The target is toxin To14 from Tityus obscurus.

Target sequence: KKDDYPVDTAKRNCMLDCNVWDDEGYCDKFCKGRKADSGYCYKLKAACYCYGLPDDSPTKTSGRCNPNV

Starting minibinder sequence: SEARRAERRFVRETVRALRRGESERVVDAAFARVLRRFRGNLAARAVLDEFIVALARNAEAYGRAGPGRHPRLLRRLRRIARRTFRRVDRVTQ

Predicted starting complex, target first:
Amino acid sequence: KKDDYPVDTAKRNCMLDCNVWDDEGYCDKFCKGRKADSGYCYKLKAACYCYGLPDDSPTKTSGRCNPNV
Amino acid sequence: SEARRAERRFVRETVRALRRGESERVVDAAFARVLRRFRGNLAARAVLDEFIVALARNAEAYGRAGPGRHPRLLRRLRRIARRTFRRVDRVTQ
């Protein structure tokens, strides 16, 4: 298991945006859908952070996106 | 004022966390408390949205920098916080 920022694998592998003012469990639901134990909105990056993801889950530790070019 | 008290606590907690080499999550928790305090004031939220960007950049720079640059980055953090919380104070009177 690993703790990290899950990415949207649809083309750009960017971290998943969240609303720093009103998470309302959005990141937790997303993380659990990715088979993590839980998650929350990390305010400093405005990005979802998951706890207990499978080791093979696509994640990033730094940088919001992997732009081609 | 509420903004001044929030500023003092946030700066103290954040500077302490950075100097001790604590994780960015400790800094994030300190900031989350500020967001919770002002969640109900839309004008304050607009000011704090700008601050999130500046704070994130400064914290990232601090983590990447060698110790020699840390004092400058902490001075910048205090300056950004002072400016931000003066604006928050103005809109939360």

All structures and binding outcomes here are computed predictions, with no measurements behind them.

## Candidate 1: R25F

The R25F variant is a keeper, predicted to bind the target better than the starting design. In binder helix 2, R25 makes a hydrogen bond to target Y49. The phenylalanine gives that up and lies against Y40, Y42 and Y49 on the target's strands. Elsewhere, binder E24 now packs against target Y42, and binder A56 against target L44. An aromatic ring probably suits this tyrosine patch better than a flexible, charged side chain does. The variant becomes the current lead.

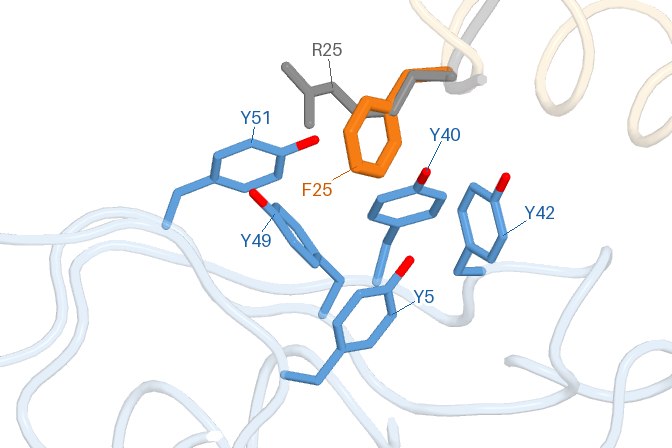
R25F beside target Y5, Y40, Y42, Y49 and Y51, with the old side chain in gray, the new one in orange and target residues in blue. Only one of the repeated predictions is pictured each time, with dashes for its possible hydrogen bonds; only those that persist from model to model count as bonds in the text.

## Candidate 2: R39H

Looking at R39H, the predicted binding verdict is neutral. From a binder loop, R39 rests against target W21, hydrogen-bonds to its backbone and forms salt bridges with target D22 and E24. Histidine keeps only the packing against W21, which suggests that the polar contacts add little on balance. The current lead keeps R39.

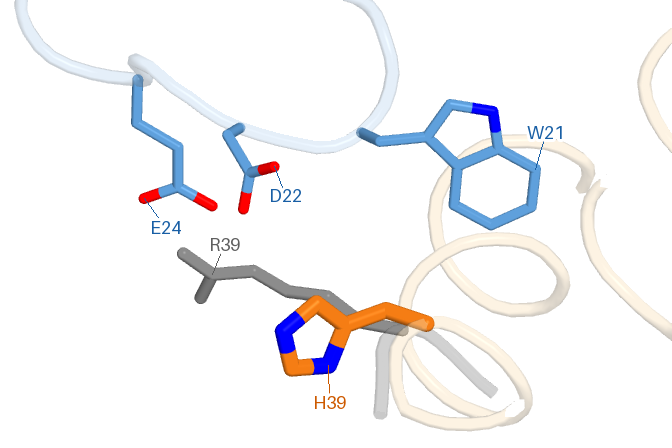
R39H with target W21, D22 and E24.

## Candidate 3: R39Y

For binding to the target, R39Y is predicted to be strongly detrimental. The variant has no reliable placement on the target, so there are no new contacts to compare with the arginine's. Histidine also gives up the salt bridges, making their loss an unlikely explanation by itself. The larger tyrosine ring may fit poorly beside target W21. The mutation is dropped.

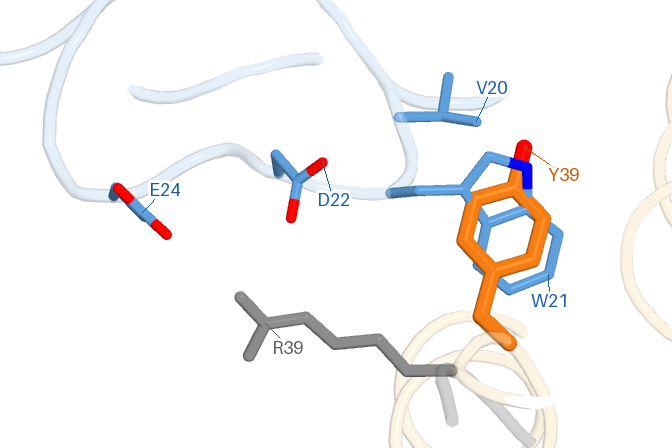
R39Y laid onto the current lead's pose, with target V20, W21, D22 and E24.

## Candidate 4: E24L

The E24L variant is a keeper, with better modelled binding than the current lead. Binder E24, in helix 2, hydrogen-bonds to target Y42 and packs against it, whereas the leucine only grazes target Y42 and L44. These direct contacts do not explain the gain. It may arise elsewhere, since binder V27 now meets target L44 and binder E60 forms a salt bridge with target K45. The current lead becomes R25F+E24L.

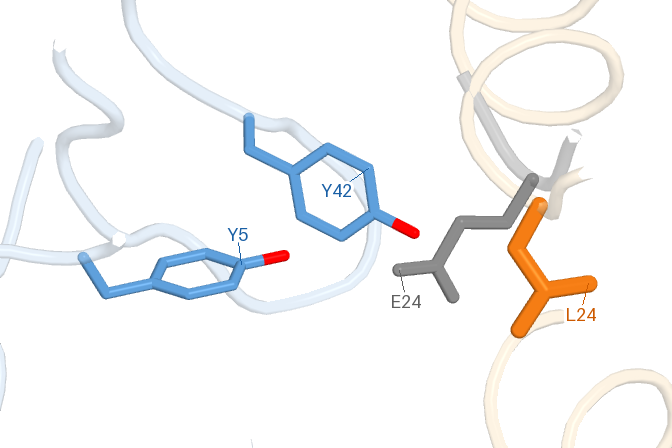
Binder mutation E24L with target Y5 and Y42.

## Candidate 5: L35V

Looking at L35V, the computed binding verdict is neutral. L35 in binder helix 2 sits against target V20, W21 and K43. The shorter valine no longer reaches V20 but still meets W21 and K43, so a smaller hydrophobic side chain appears sufficient here. The current lead keeps L35.

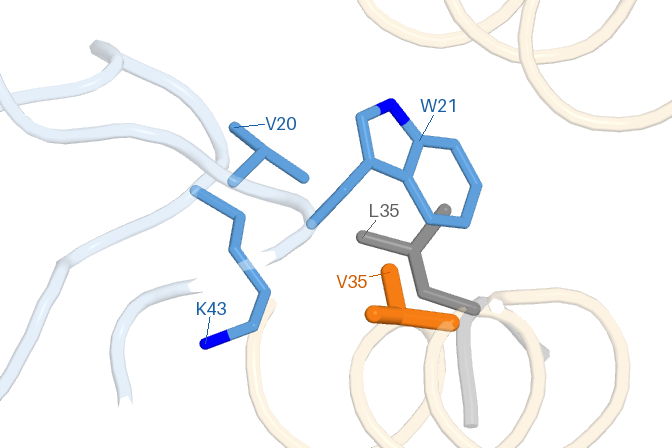
L35V with target V20, W21 and K43.

## Candidate 6: R45Q

For binding to the target, R45Q is predicted to be neutral. R45 in binder helix 3 lies against target W21, and glutamine does the same, so the contact seems not to need a positive charge. The salt bridge between binder R39 and target E24 disappears at no evident cost. The current lead is unchanged.

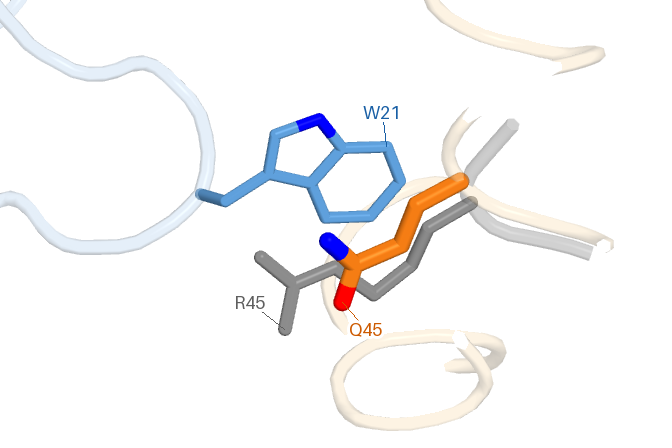
R45Q with target W21.

## Candidate 7: F25R

The F25R variant is dropped, as it is expected to bind the target worse. Restoring the starting arginine in binder helix 2 leaves contact with target Y42 but gives up the ring's packing against Y40 and Y49. Phenylalanine is thus preferred whether binder position 24 holds glutamate or leucine, probably because it covers more of the tyrosine patch.

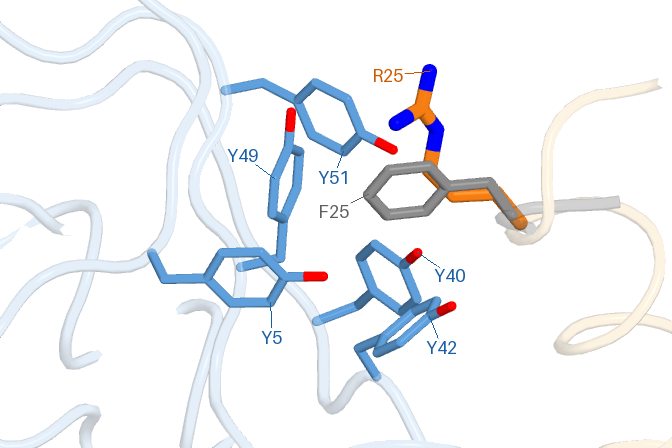
F25R with target Y5, Y40, Y42, Y49 and Y51.

## Candidate 8: F25L

Looking at F25L, the predicted binding verdict is unfavorable. Leucine still touches target Y42 and Y49 but misses Y40, and binder R39 loses its salt bridge to target E24. Hydrophobic character alone seems insufficient at this position, where the reach and flat face of a ring probably make a better match for the tyrosines. The current lead keeps F25.

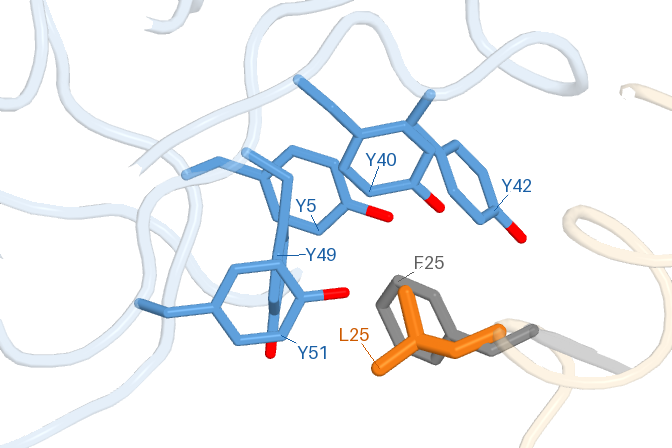
F25L with target Y5, Y40, Y42, Y49 and Y51.

## Candidate 9: L35G

For binding to the target, L35G is computed to be strongly detrimental. Where leucine fits against target V20, W21 and K43, glycine makes only faint contact with V20 and W21. The salt bridge from binder R39 to target E24 is also lost. Since valine is tolerated here, the likely problem is the gap left by removing the side chain altogether, and glycine's flexibility may also weaken helix 2. L35 stays.

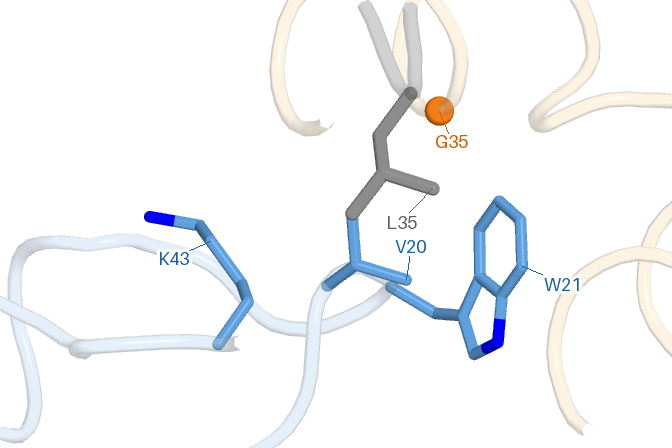
L35G with target V20, W21 and K43.

## Candidate 10: F31L

The F31L variant is a keeper, predicted to bind the target better. F31 in binder helix 2 only brushes target K43, while leucine settles against both K43 and L44. Binder I52 also gains contact with target V20, and binder A32 loses its contact with K43. The smaller, branched side chain may fit this target loop more closely than a rigid ring can. The current lead becomes R25F+E24L+F31L.

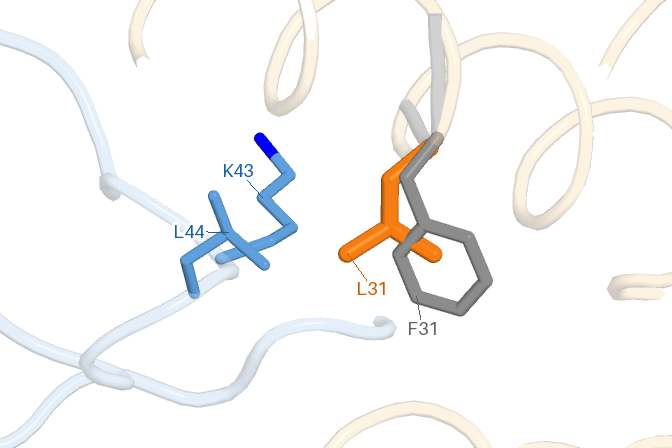
F31L with target K43 and L44.

## Candidate 11: D28V

Looking at D28V, the modelled binding verdict is strongly unfavorable. D28 in binder helix 2 nestles against target Y42, K43 and L44 and hydrogen-bonds to the backbone of K43 and L44. With valine, no dependable bound arrangement emerges. A valine side chain cannot accept hydrogen bonds, so the mutation probably removes an anchor that positions the binder on this loop. It is not carried forward.

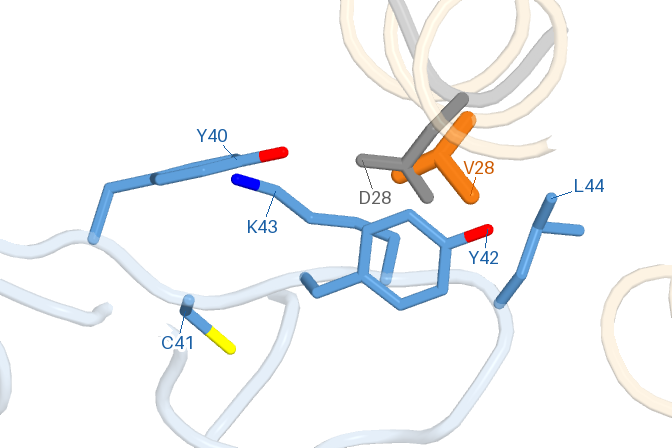
D28V laid onto the current lead's pose, with target Y40, C41, Y42, K43 and L44.

## Candidate 12: D28E

For binding to the target, D28E is expected to be neutral. Glutamate retains the packing against target Y42, K43 and L44, along with the hydrogen bond to the K43 backbone. It loses the bond to the L44 backbone but reaches target Y40, adding both packing and a hydrogen bond there. Keeping a carboxylate appears to matter more than its exact reach. The current lead keeps D28.

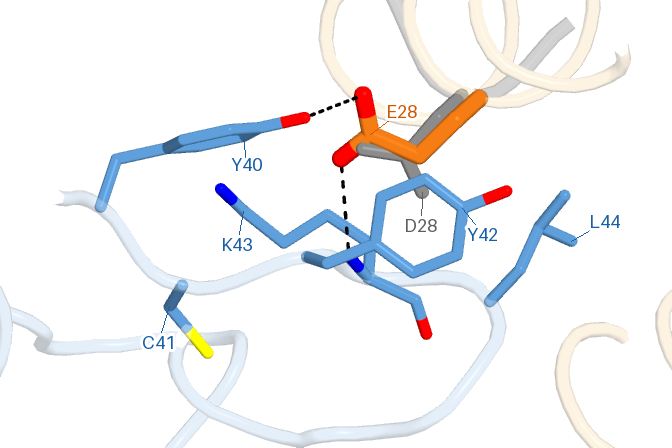
D28E with target Y40, C41, Y42, K43 and L44.

## Candidate 13: R45F

The R45F variant is dropped, with far worse predicted binding. Binder R45 rests on target W21 in the current lead, but the phenylalanine variant cannot be placed on the target with confidence. Glutamine is tolerated here, so loss of charge is an unlikely cause. A bulky, rigid ring may be unable to adjust around the tryptophan as a flexible chain can.

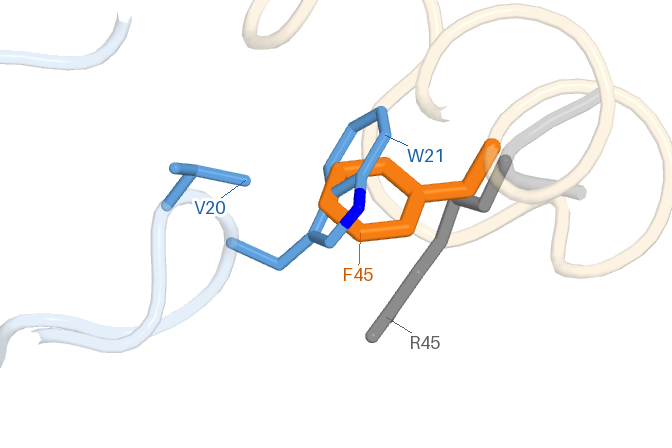
R45F laid onto the current lead's pose, with target V20 and W21.

## Candidate 14: E60Q

Looking at E60Q, the predicted binding verdict is neutral. E60 in binder helix 3 forms a salt bridge with target K45, while the uncharged glutamine makes no lasting contact with the target. The bridge seems to contribute little, as is common for charge pairs exposed to water, and so it is unlikely to explain the earlier gain from E24L. E60 stays.

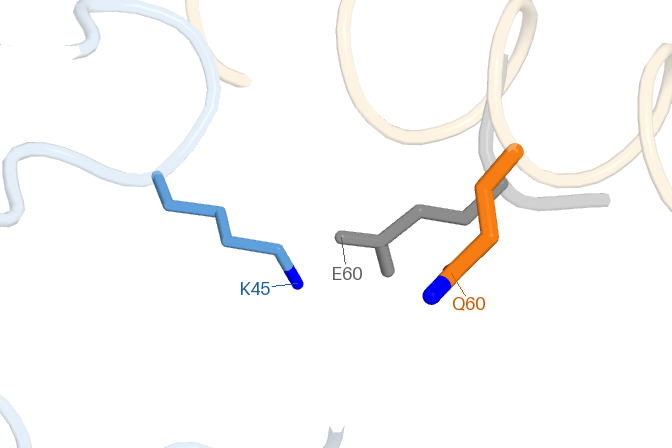
E60Q with target K45.

## Candidate 15: D49V

For binding to the target, D49V is computed to be neutral. D49 in binder helix 3 hydrogen-bonds to target W21, and valine replaces that bond with nonpolar packing on the same residue. Tryptophan offers both a hydrogen-bond donor and a broad hydrophobic surface, so one interaction may compensate for the other. The current lead keeps D49.

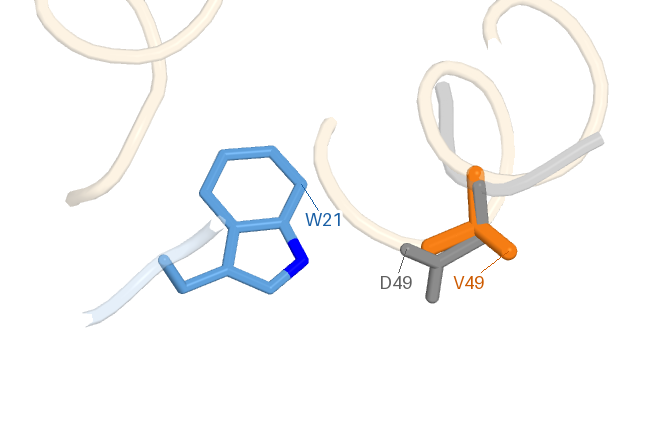
D49V with target W21.

## Candidate 16: R45Y

The R45Y variant is dropped, as it is predicted to bind the target far worse. Tyrosine keeps the arginine's contact with target W21 and adds V20, while binder D49 gains contact with target V20 and binder I52 with target K43. However, binder L31 loses its packing against K43, and binder L35 and R39 both lose theirs against W21. The ring appears to make room for itself at the expense of existing contacts, consistent with the result for phenylalanine.

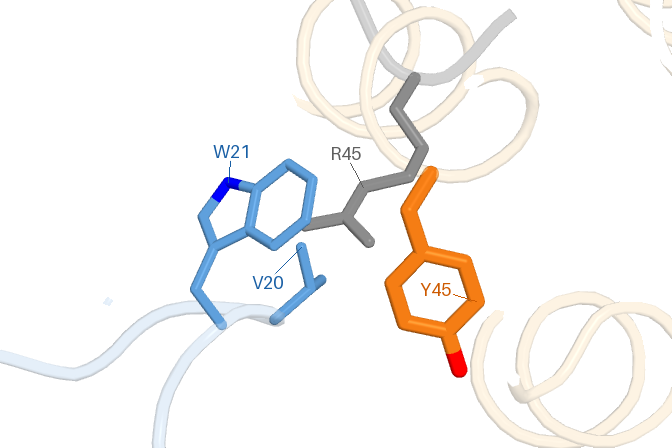
R45Y with target V20 and W21.

## Candidate 17: A56V

Looking at A56V, the modelled binding verdict is neutral. Alanine and valine at this position in binder helix 3 both touch target L44. With valine, binder A32 regains contact with target K43 while binder I52 loses contact with target V20, so the extra bulk seems to redistribute the packing without improving it. The current lead keeps A56.

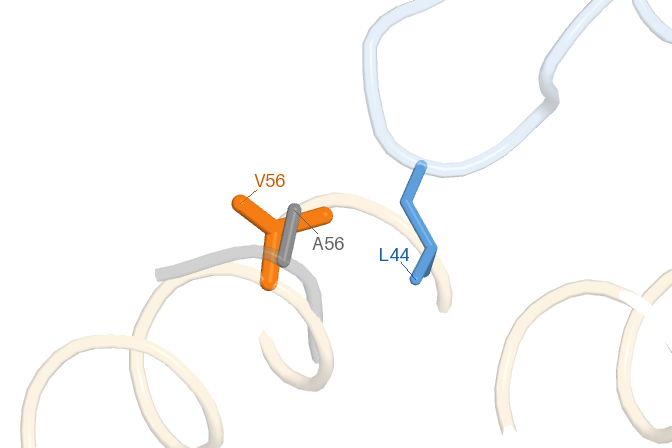
A56V with target L44.

## Candidate 18: D28I

For binding to the target, D28I is predicted to be strongly detrimental. As with valine, the variant yields no trustworthy bound structure. Isoleucine offers more hydrophobic surface, but it cannot reproduce the hydrogen bonds from binder D28 to the backbone of target K43 and L44. Alongside the tolerance for glutamate, this points to a need for a hydrogen-bond acceptor, although the branching of valine and isoleucine close to the helix backbone may also hurt. D28 stays.

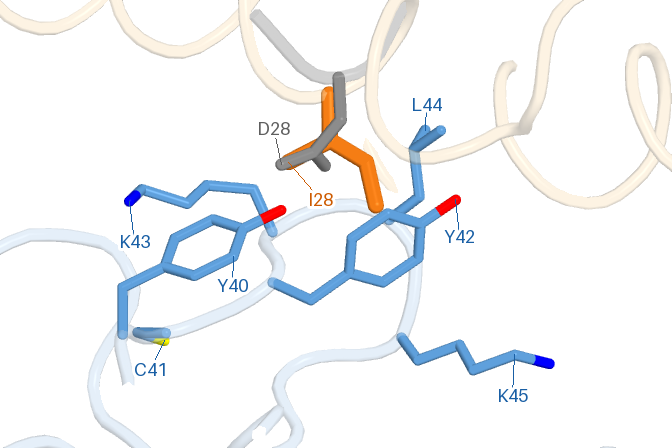
D28I laid onto the current lead's pose, with target Y40, C41, Y42, K43, L44 and K45.

## Candidate 19: D89E

The D89E variant brings no gain and no loss in predicted binding. Position 89 lies in binder helix 4, where neither aspartate nor glutamate makes a persistent contact with the target. A swap that preserves charge away from the interface would be expected to matter little. The current lead is unchanged.

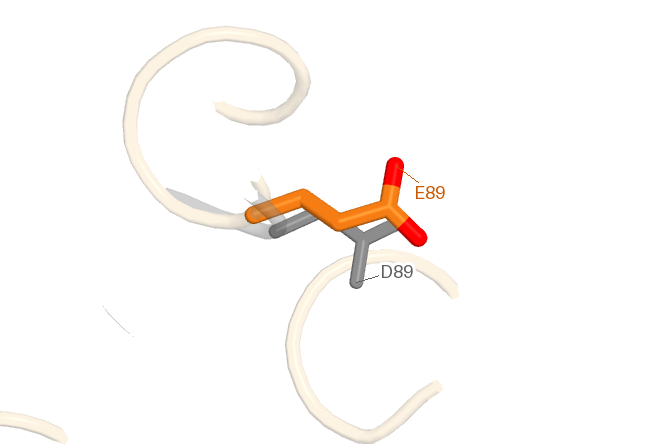
D89E, with no target residue close enough to be drawn.

## Overall best design

The best design is R25F+E24L+F31L, from candidate 10. It is predicted to bind far better than the starting design, and its interface is modelled with confidence.

Final sequence: SEARRAERRFVRETVRALRRGESLFVVDAALARVLRRFRGNLAARAVLDEFIVALARNAEAYGRAGPGRHPRLLRRLRRIARRTFRRVDRVTQ

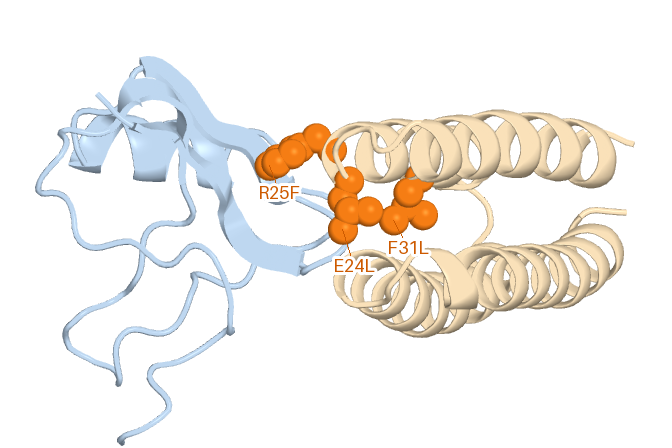
The whole final complex, with the target in pale blue, the binder in pale orange and the side chains that differ from the start as orange spheres.

## What To14 wants from a binder

On binder helix 2, the predictions favor an aromatic ring at position 25, where phenylalanine covers target Y40, Y42 and Y49, and a carboxylate at 28, either aspartate or glutamate, to hydrogen-bond to the target backbone around K43. They also favor aliphatic side chains nearby: leucine at 31 against target K43 and L44, and leucine or valine at 35 against target W21 and K43. Leucine is preferred to glutamate at binder position 24, possibly through an indirect effect.

Around target W21, the predictions accept arginine or histidine at binder position 39, arginine or glutamine at 45, and aspartate or valine at 49. Binder L48 and I52 add hydrophobic contact with target W21 and V20, respectively, and binder V27, L55 and A56 meet target L44, though of these only position 56 is varied. The salt bridges from binder positions 39 and 60 appear dispensable.

The changes to avoid most, according to the predictions, are valine or isoleucine at binder position 28, glycine at 35, tyrosine at 39, and phenylalanine or tyrosine at 45. Arginine or leucine at 25 carries a smaller but clear cost. Among the positions tried, a large aromatic ring is favored only where it faces the target's tyrosine patch.